The starting design was a 118-residue nanobody (VHH) against the uncharacterized protein MG029 of Mycoplasma genitalium. It had no settled position on the target, so none of its residues could be assigned a reliable contact. All structures and outcomes described here were computed, and none was measured in an experiment.

Target sequence: MKKILVIVYPEMNDVEYTNVMVVFSFIKTIQTTCYHHSLKKITASNGVVEVNNIVNTINLSEFDAVYIPGGIGATKHLDKDEKLLKTINYFKVNNLYLFAICDTPNVLFKHGIITKDEIYSSFPNPNLVMSENRSTAKVTVANKLITARSAGCALEFATVIVCTFLKDNTLNELVHKRLFGSEIKD

Starting nanobody: EVQLVESGGGLVQPGRSLTLSCAASGFTSSKDTVGWYRQAPGKQRELVAAILIAGIVYADSVKGRFTISRDNAKNSIYLQMNSLRPEDTALYYCARWETVNGITQAVWGQGTQVTVSS

In silico complex, binder last:
Amino acid sequence: MKKILVIVYPEMNDVEYTNVMVVFSFIKTIQTTCYHHSLKKITASNGVVEVNNIVNTINLSEFDAVYIPGGIGATKHLDKDEKLLKTINYFKVNNLYLFAICDTPNVLFKHGIITKDEIYSSFPNPNLVMSENRSTAKVTVANKLITARSAGCALEFATVIVCTFLKDNTLNELVHKRLFGSEIKD
Amino acid sequence: EVQLVESGGGLVQPGRSLTLSCAASGFTSSKDTVGWYRQAPGKQRELVAAILIAGIVYADSVKGRFTISRDNAKNSIYLQMNSLRPEDTALYYCARWETVNGITQAVWGQGTQVTVSS
């Protein structure tokens, strides 16, 4: 059983949350926990997604990985939330898996959680400082840091995550069938 | 597809030197990130040295003893290992980050064994 901590925060991107979470739900050996240090309800940026099953107290040592959705809330809220950033940094300093998408990798770079020596994908936000080692790729796998560029990459990103995190490339076919309702890739 | 083949490993006494080589077939860009990693028995694979766009990085445990380099004309990556210690014993892999269908991932060689023992 692999445990993923999912950081939820106000105005995170609806698609990045839902698409990644639905792919995780296809995998019986993955368990997710939605976490925020104080809020019990989180509304995503378009108001379509609302997360209510949120824990506010956790033992970080129980988790193998962290996932942080992106969105406008990454710059508005996550960037200014020292408690959430410290929680995320725990996974980095303990050499655990970290999954981030869209603007979140840019925010993590700003705060030194992603370092100048790391390759990552992120949203090309002109208002944020980005590393010289930022990749323009849709998804980048750099050891235990897996990052993606934008909401449109979320399903492919999540597929890469489950294959890499569980060290099982056969999961690609399982995820494809569940997402598209067909074994045929058209 | 790039294929990577390491060579130069072996059994050496502490304090001696080795040079590892990694030949790439189909090596396409001098700007690609390349590196050397190692894995000791029962341990996770760890970074030894890498050439990034922004510069060269070394693991703290090898700084001053190991030097990474590349020769783009020969499609090769090297690791000069000086002042070898028993704790450097590991299977050494070279890696190149390749982008295929918008996904950037490492391509790994098969590894070359380095054993440092009296």

Residues are numbered sequentially along each chain, not by an antibody scheme. Each candidate was made by changing the current lead, initially the starting nanobody, and was compared with it.

The first candidate, A54G+T104A, trimmed a methyl group from CDR2 and replaced a CDR3 threonine with alanine. Neither original residue had a known partner. Predicted binding stayed about the same, and the changes were dropped. The smaller side chains left the nanobody's placement unresolved.

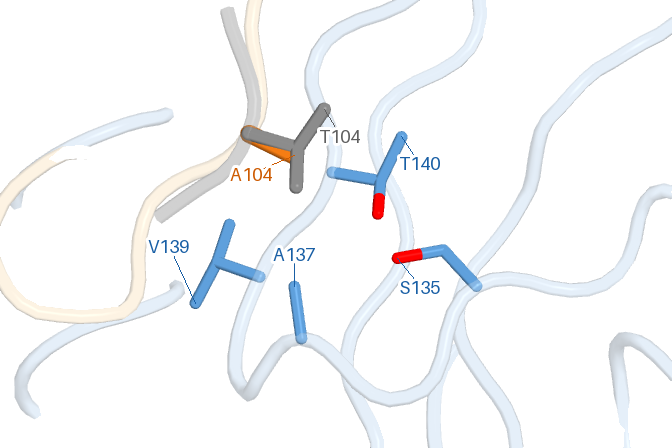
T104A is shown with the old side chain in gray, the new one in orange, and target residues S135, A137, V139 and T140 in blue. Throughout, dashed lines are the polar contacts of just the one model drawn; some don't hold up in repeat predictions, and the text doesn't count them.

N101S shortened a polar CDR3 side chain whose surroundings were uncertain. This candidate was predicted to bind as poorly as the current lead. Trading an amide for a hydroxyl produced no dependable interface.

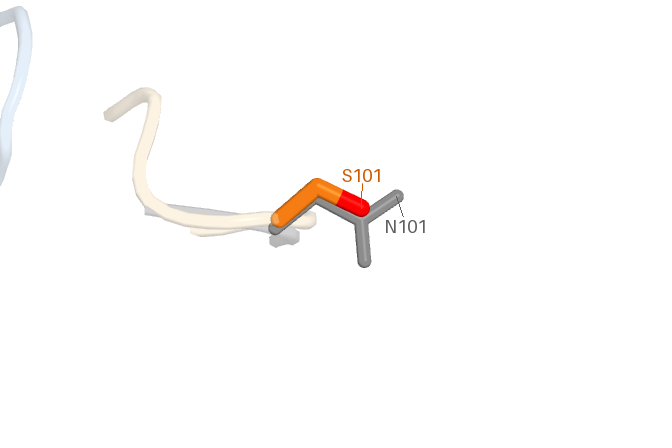
The N101S change is shown, with no target residue near enough to draw.

A54G+V57T altered two CDR2 residues without established contacts, freeing the backbone at one and giving the other a polar side chain of similar shape. The prediction was just as weak as before, and the nanobody still lacked a clear site.

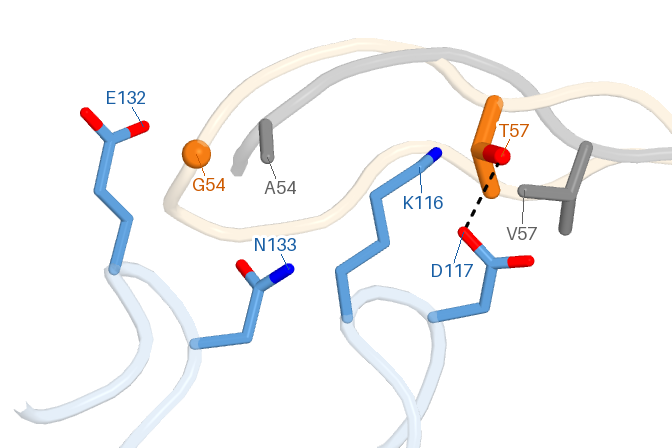
A54G+V57T appears with target residues K116, D117, E132 and N133.

In A54Q+T99L, a longer amide went into CDR2 and a hydrophobic side chain into CDR3, replacing residues with no defined partners. Expected binding remained equally poor. Neither new group could be placed on the target with confidence.

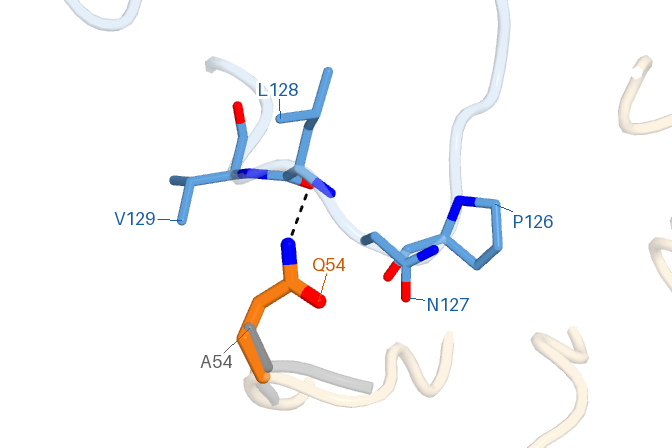
A54Q is shown with target residues P126, N127, L128 and V129, with the old binder laid onto the new pose.

A54T+T104S added a branched, hydroxyl-bearing side chain in CDR2 and removed a methyl group in CDR3, again where contacts were unknown. The pair made no difference to the poor predicted binding, and the orientation stayed uncertain.

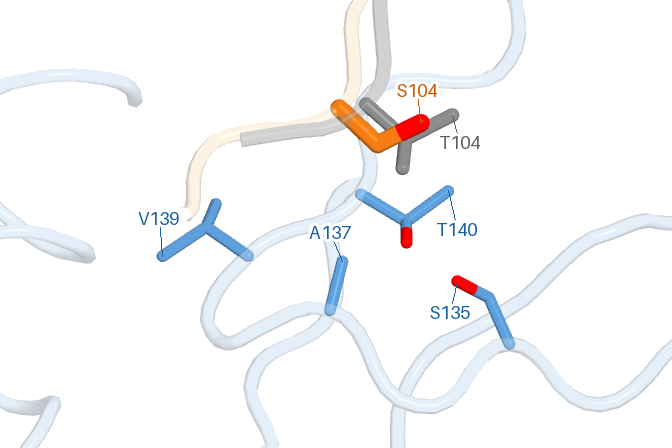
T104S appears with target residues S135, A137, V139 and T140.

N101D+I103L introduced a negative charge and moved a hydrophobic branch point in CDR3, where neither old residue had a trustworthy contact. This candidate was predicted to bind no better than the current lead, and it offered no firm geometry to interpret.

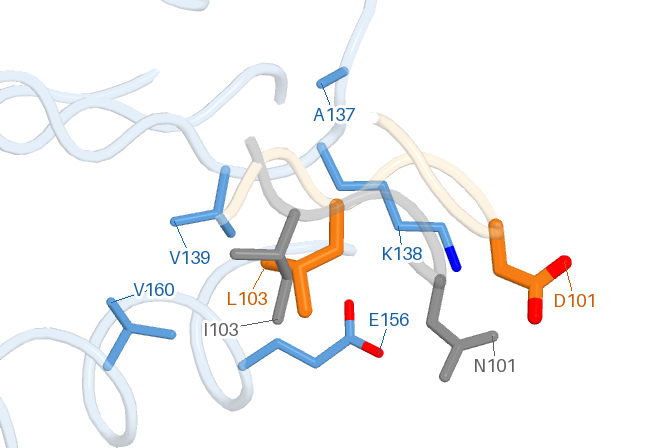
N101D+I103L is shown with target residues A137, K138, V139, E156 and V160.

W97L exchanged a large CDR3 aromatic residue, of undetermined role, for a smaller aliphatic one. Modelled binding was as weak as ever. Reducing the bulk here was not enough to settle the complex.

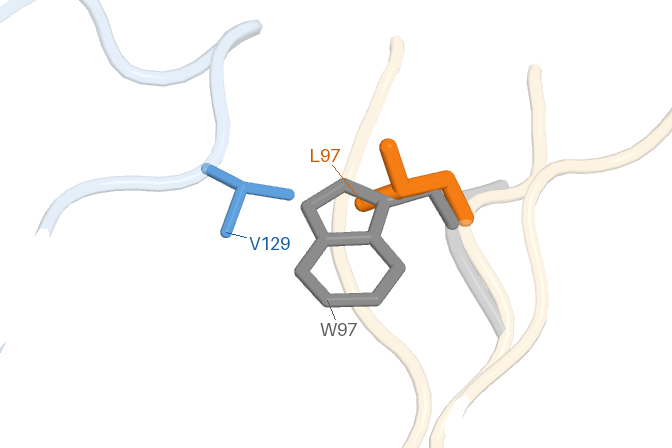
W97L appears with target residue V129, with the old binder superimposed on the new pose.

L52Y+V57Y put aromatic rings in place of two aliphatic CDR2 residues with no assigned partners. The computed result was equally poor, so the starting design remained the current lead. The added surface found no convincing fit.

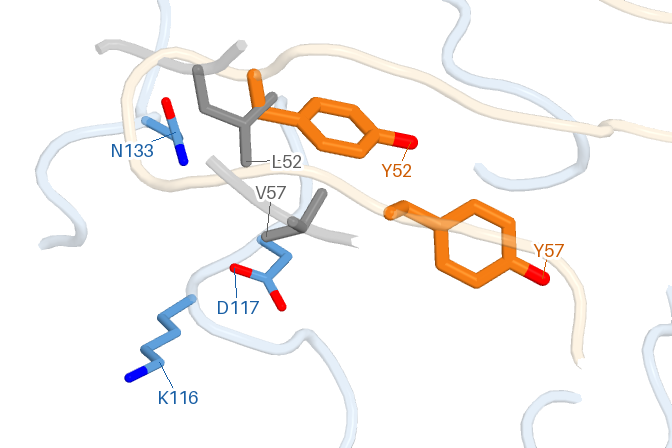
L52Y+V57Y is shown with target residues K116, D117 and N133.

I53K replaced a hydrophobic CDR2 residue, also without an assigned partner, with a long, positively charged one. This candidate was predicted to bind better and became the current lead. The nanobody now took up a defined position, with K53 donating a hydrogen bond to the backbone of target R134. A flexible amine probably suited this polar loop, which includes the acidic target E132, better than isoleucine did. The rest of the interface could now be read as well, with CDR3 lying along the target strand that contains V139 to V141.

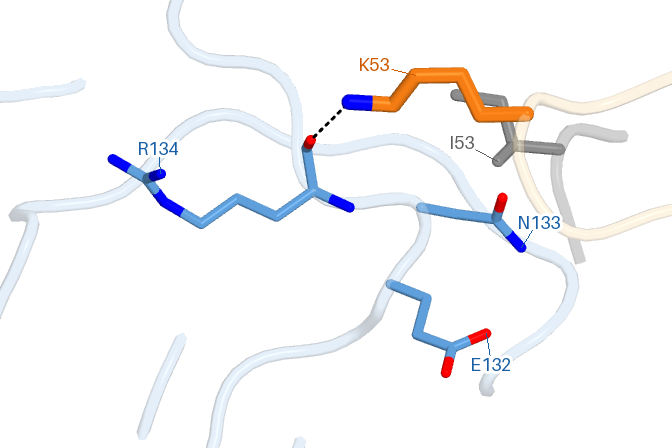
I53K appears with target residues E132, N133 and R134.

N101S+Q105S shortened two CDR3 amides. N101 only grazed target K138 and E156, while Q105 rested against target V141. Predicted binding was essentially unchanged, and the pair was not kept. Both serines retained their predecessors' contacts. Elsewhere, binder T33 and L52 gained packing against target I119, and binder W97 traded its hydrogen bond to the backbone of target V141 for packing on that residue. Binder K53 lost its bond to target R134. These gains and losses may have cancelled, and that single bond may not have been the whole benefit of the lysine.

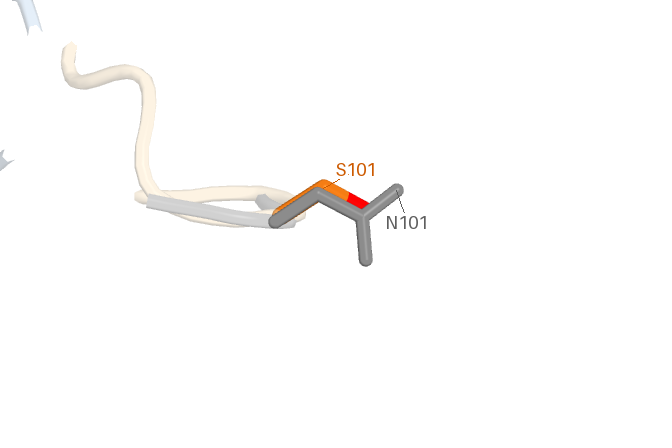
The N101S change is shown alone, as no target residue lies within drawing range.

W97Y+T104E changed two residues facing the target strand. W97 lay against target I119 and hydrogen-bonded to the backbone of target V141. T104 paired its backbone with those of target V139 and V141, and leaned on target T140. The candidate was predicted to bind far better, and both changes joined K53 in the current lead. Y97 kept the contact with target I119 but gave up the hydrogen bond. E104 preserved the backbone pairing and packing while adding a hydrogen bond to target S135. The longer side chain plausibly reached a partner that threonine had missed, and the smaller ring may have fitted more comfortably. Because the changes arrived together, neither could be given the credit alone.

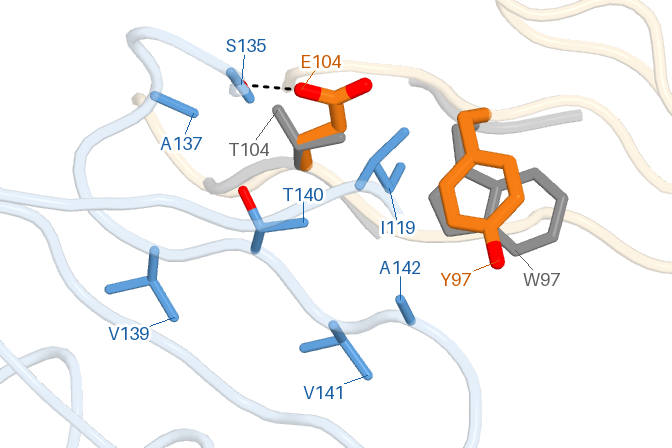
W97Y+T104E is shown with target residues including I119, S135, V139, T140 and V141.

Q105A cut the CDR3 glutamine resting on target V141 back to a methyl group. The prediction was for worse binding, so glutamine stayed. Alanine still touched the same valine, and the contacts alone therefore did not explain the loss. Glutamine's methylene groups may have covered that hydrophobic side chain more fully. Serine had been tolerated here alongside N101S, however, so polarity or the different lead could also have mattered.

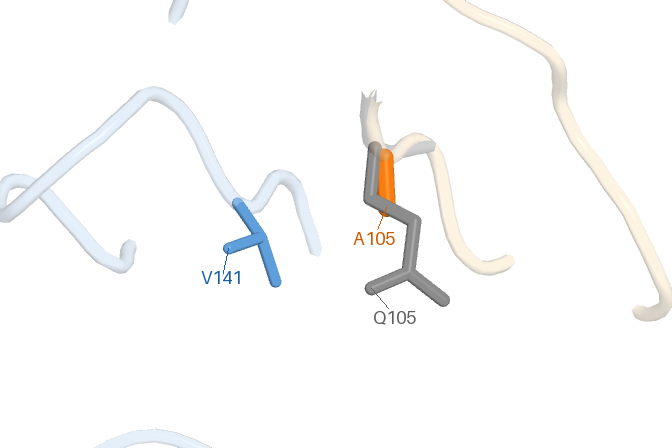
Q105A appears beside target residue V141.

A54G+Q105A combined that truncation beside target V141 with one in CDR2, where A54 touched target E132 and made a hydrogen bond from its backbone to target N133. This candidate, too, was predicted to bind worse and was set aside. G54 kept the backbone bond but lost the contact with target E132, while A105 still met target V141. Binder T33 gained a contact with target I119, and framework residue Q44 lost a hydrogen bond to target K144. Since Q105A had been unfavorable alone, it was the likelier cause.

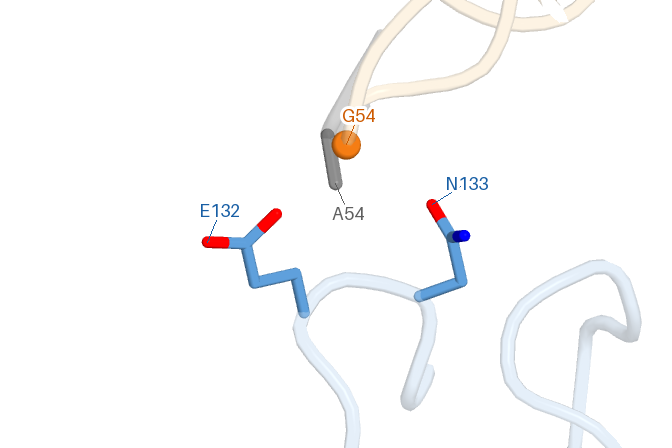
A54G is shown with target residues E132 and N133.

A54G+E104N removed the same methyl group next to target E132 and put a shorter, neutral amide in place of the glutamate that bonded to target S135 and lay along the strand. Predicted binding improved, making this the current lead. G54 again held only its backbone bond to target N133. N104 kept all of the glutamate's interactions: the bond to target S135, the backbone pairing with target V139 and V141, and the packing against target T140. No new contact at either position accounted for the gain. An amide may have made the same bond at a lower cost of shedding water than a carboxylate, or glycine may have relaxed the CDR2 turn. Neither change was tried alone.

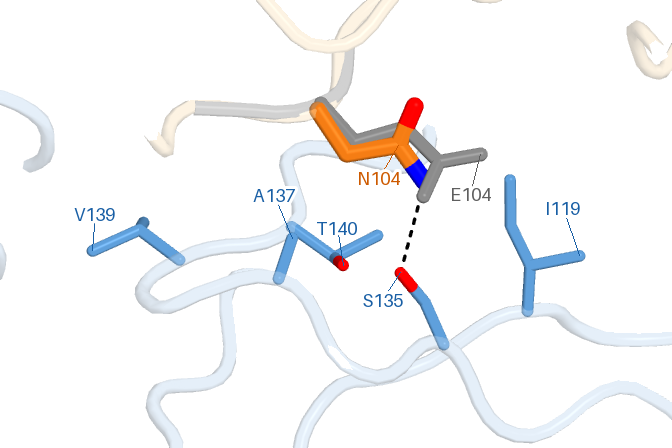
E104N appears with target residues I119, S135, A137, V139 and T140.

N101S was then applied to this lead, in which the asparagine just brushed target K138 and E156. The candidate was predicted to bind slightly worse, and N101 was retained. Serine made the same glancing contacts. Farther away, binder Q44 gained packing against target N95, while the backbone of binder K53 lost a hydrogen bond to target N133. As N101S had made no evident difference in earlier candidates, a small shift in how the nanobody sat seemed more likely than an essential role for the asparagine.

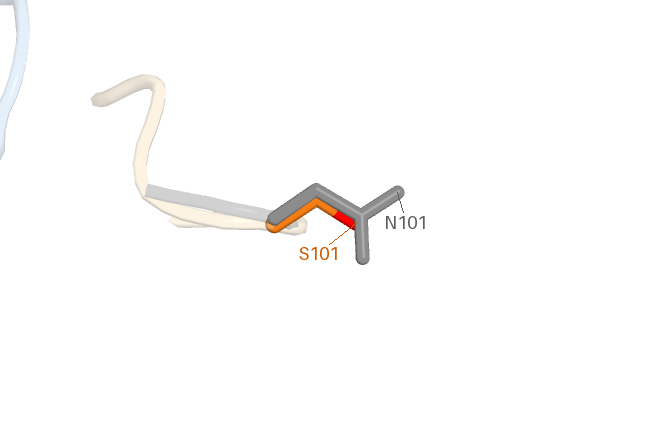
The N101S change is shown without target residues, none being close enough to include.

The best design overall carried I53K+A54G+W97Y+T104N. It was predicted to bind far better than the start, although its modelled interface was only moderately certain.

Final nanobody: EVQLVESGGGLVQPGRSLTLSCAASGFTSSKDTVGWYRQAPGKQRELVAAILKGGIVYADSVKGRFTISRDNAKNSIYLQMNSLRPEDTALYYCARYETVNGINQAVWGQGTQVTVSS

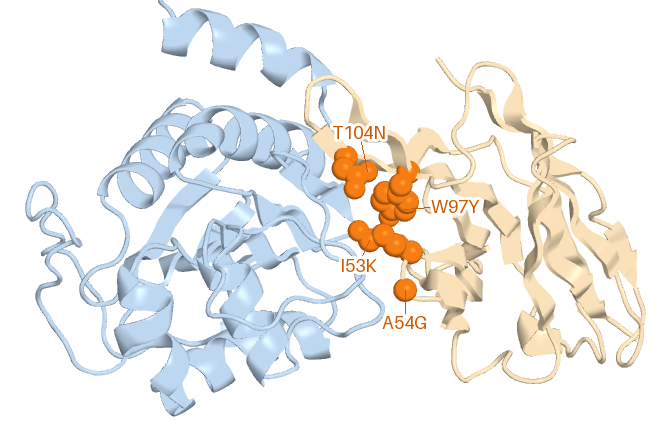
The whole final complex is shown with the target in pale blue, the binder in pale orange and the side chains that differ from the start as orange spheres.

The predictions favored a binder that ran CDR3 along a target strand, backbone to backbone, with binder G102 bonding to target K138 and V139, and binder N104 to target V139 and V141. At position 104, they favored a polar side chain able to reach target S135, with neutral asparagine in the best combination. Hydrophobic packing surrounded this pairing. The aliphatic binder I103 met target V139 and the helix residues E156 and V160, the aromatic binder Y97 lay against target I119 and A142, and binder Q105 covered target V141.

In CDR2, the preference was for lysine over isoleucine at position 53, the one change shown to improve predicted binding by itself. In the final model, binder K53 and G54 both held target N133 through their backbones. The aliphatic binder residues L52 and V57 rested on target D117, with L52 also touching target N133, and framework Q44 added a hydrogen bond to target N95. The predictions argued against alanine at position 105 and gave no reason to shorten N101. Changes tried only before the nanobody had a defined position said little about what the finished interface would tolerate.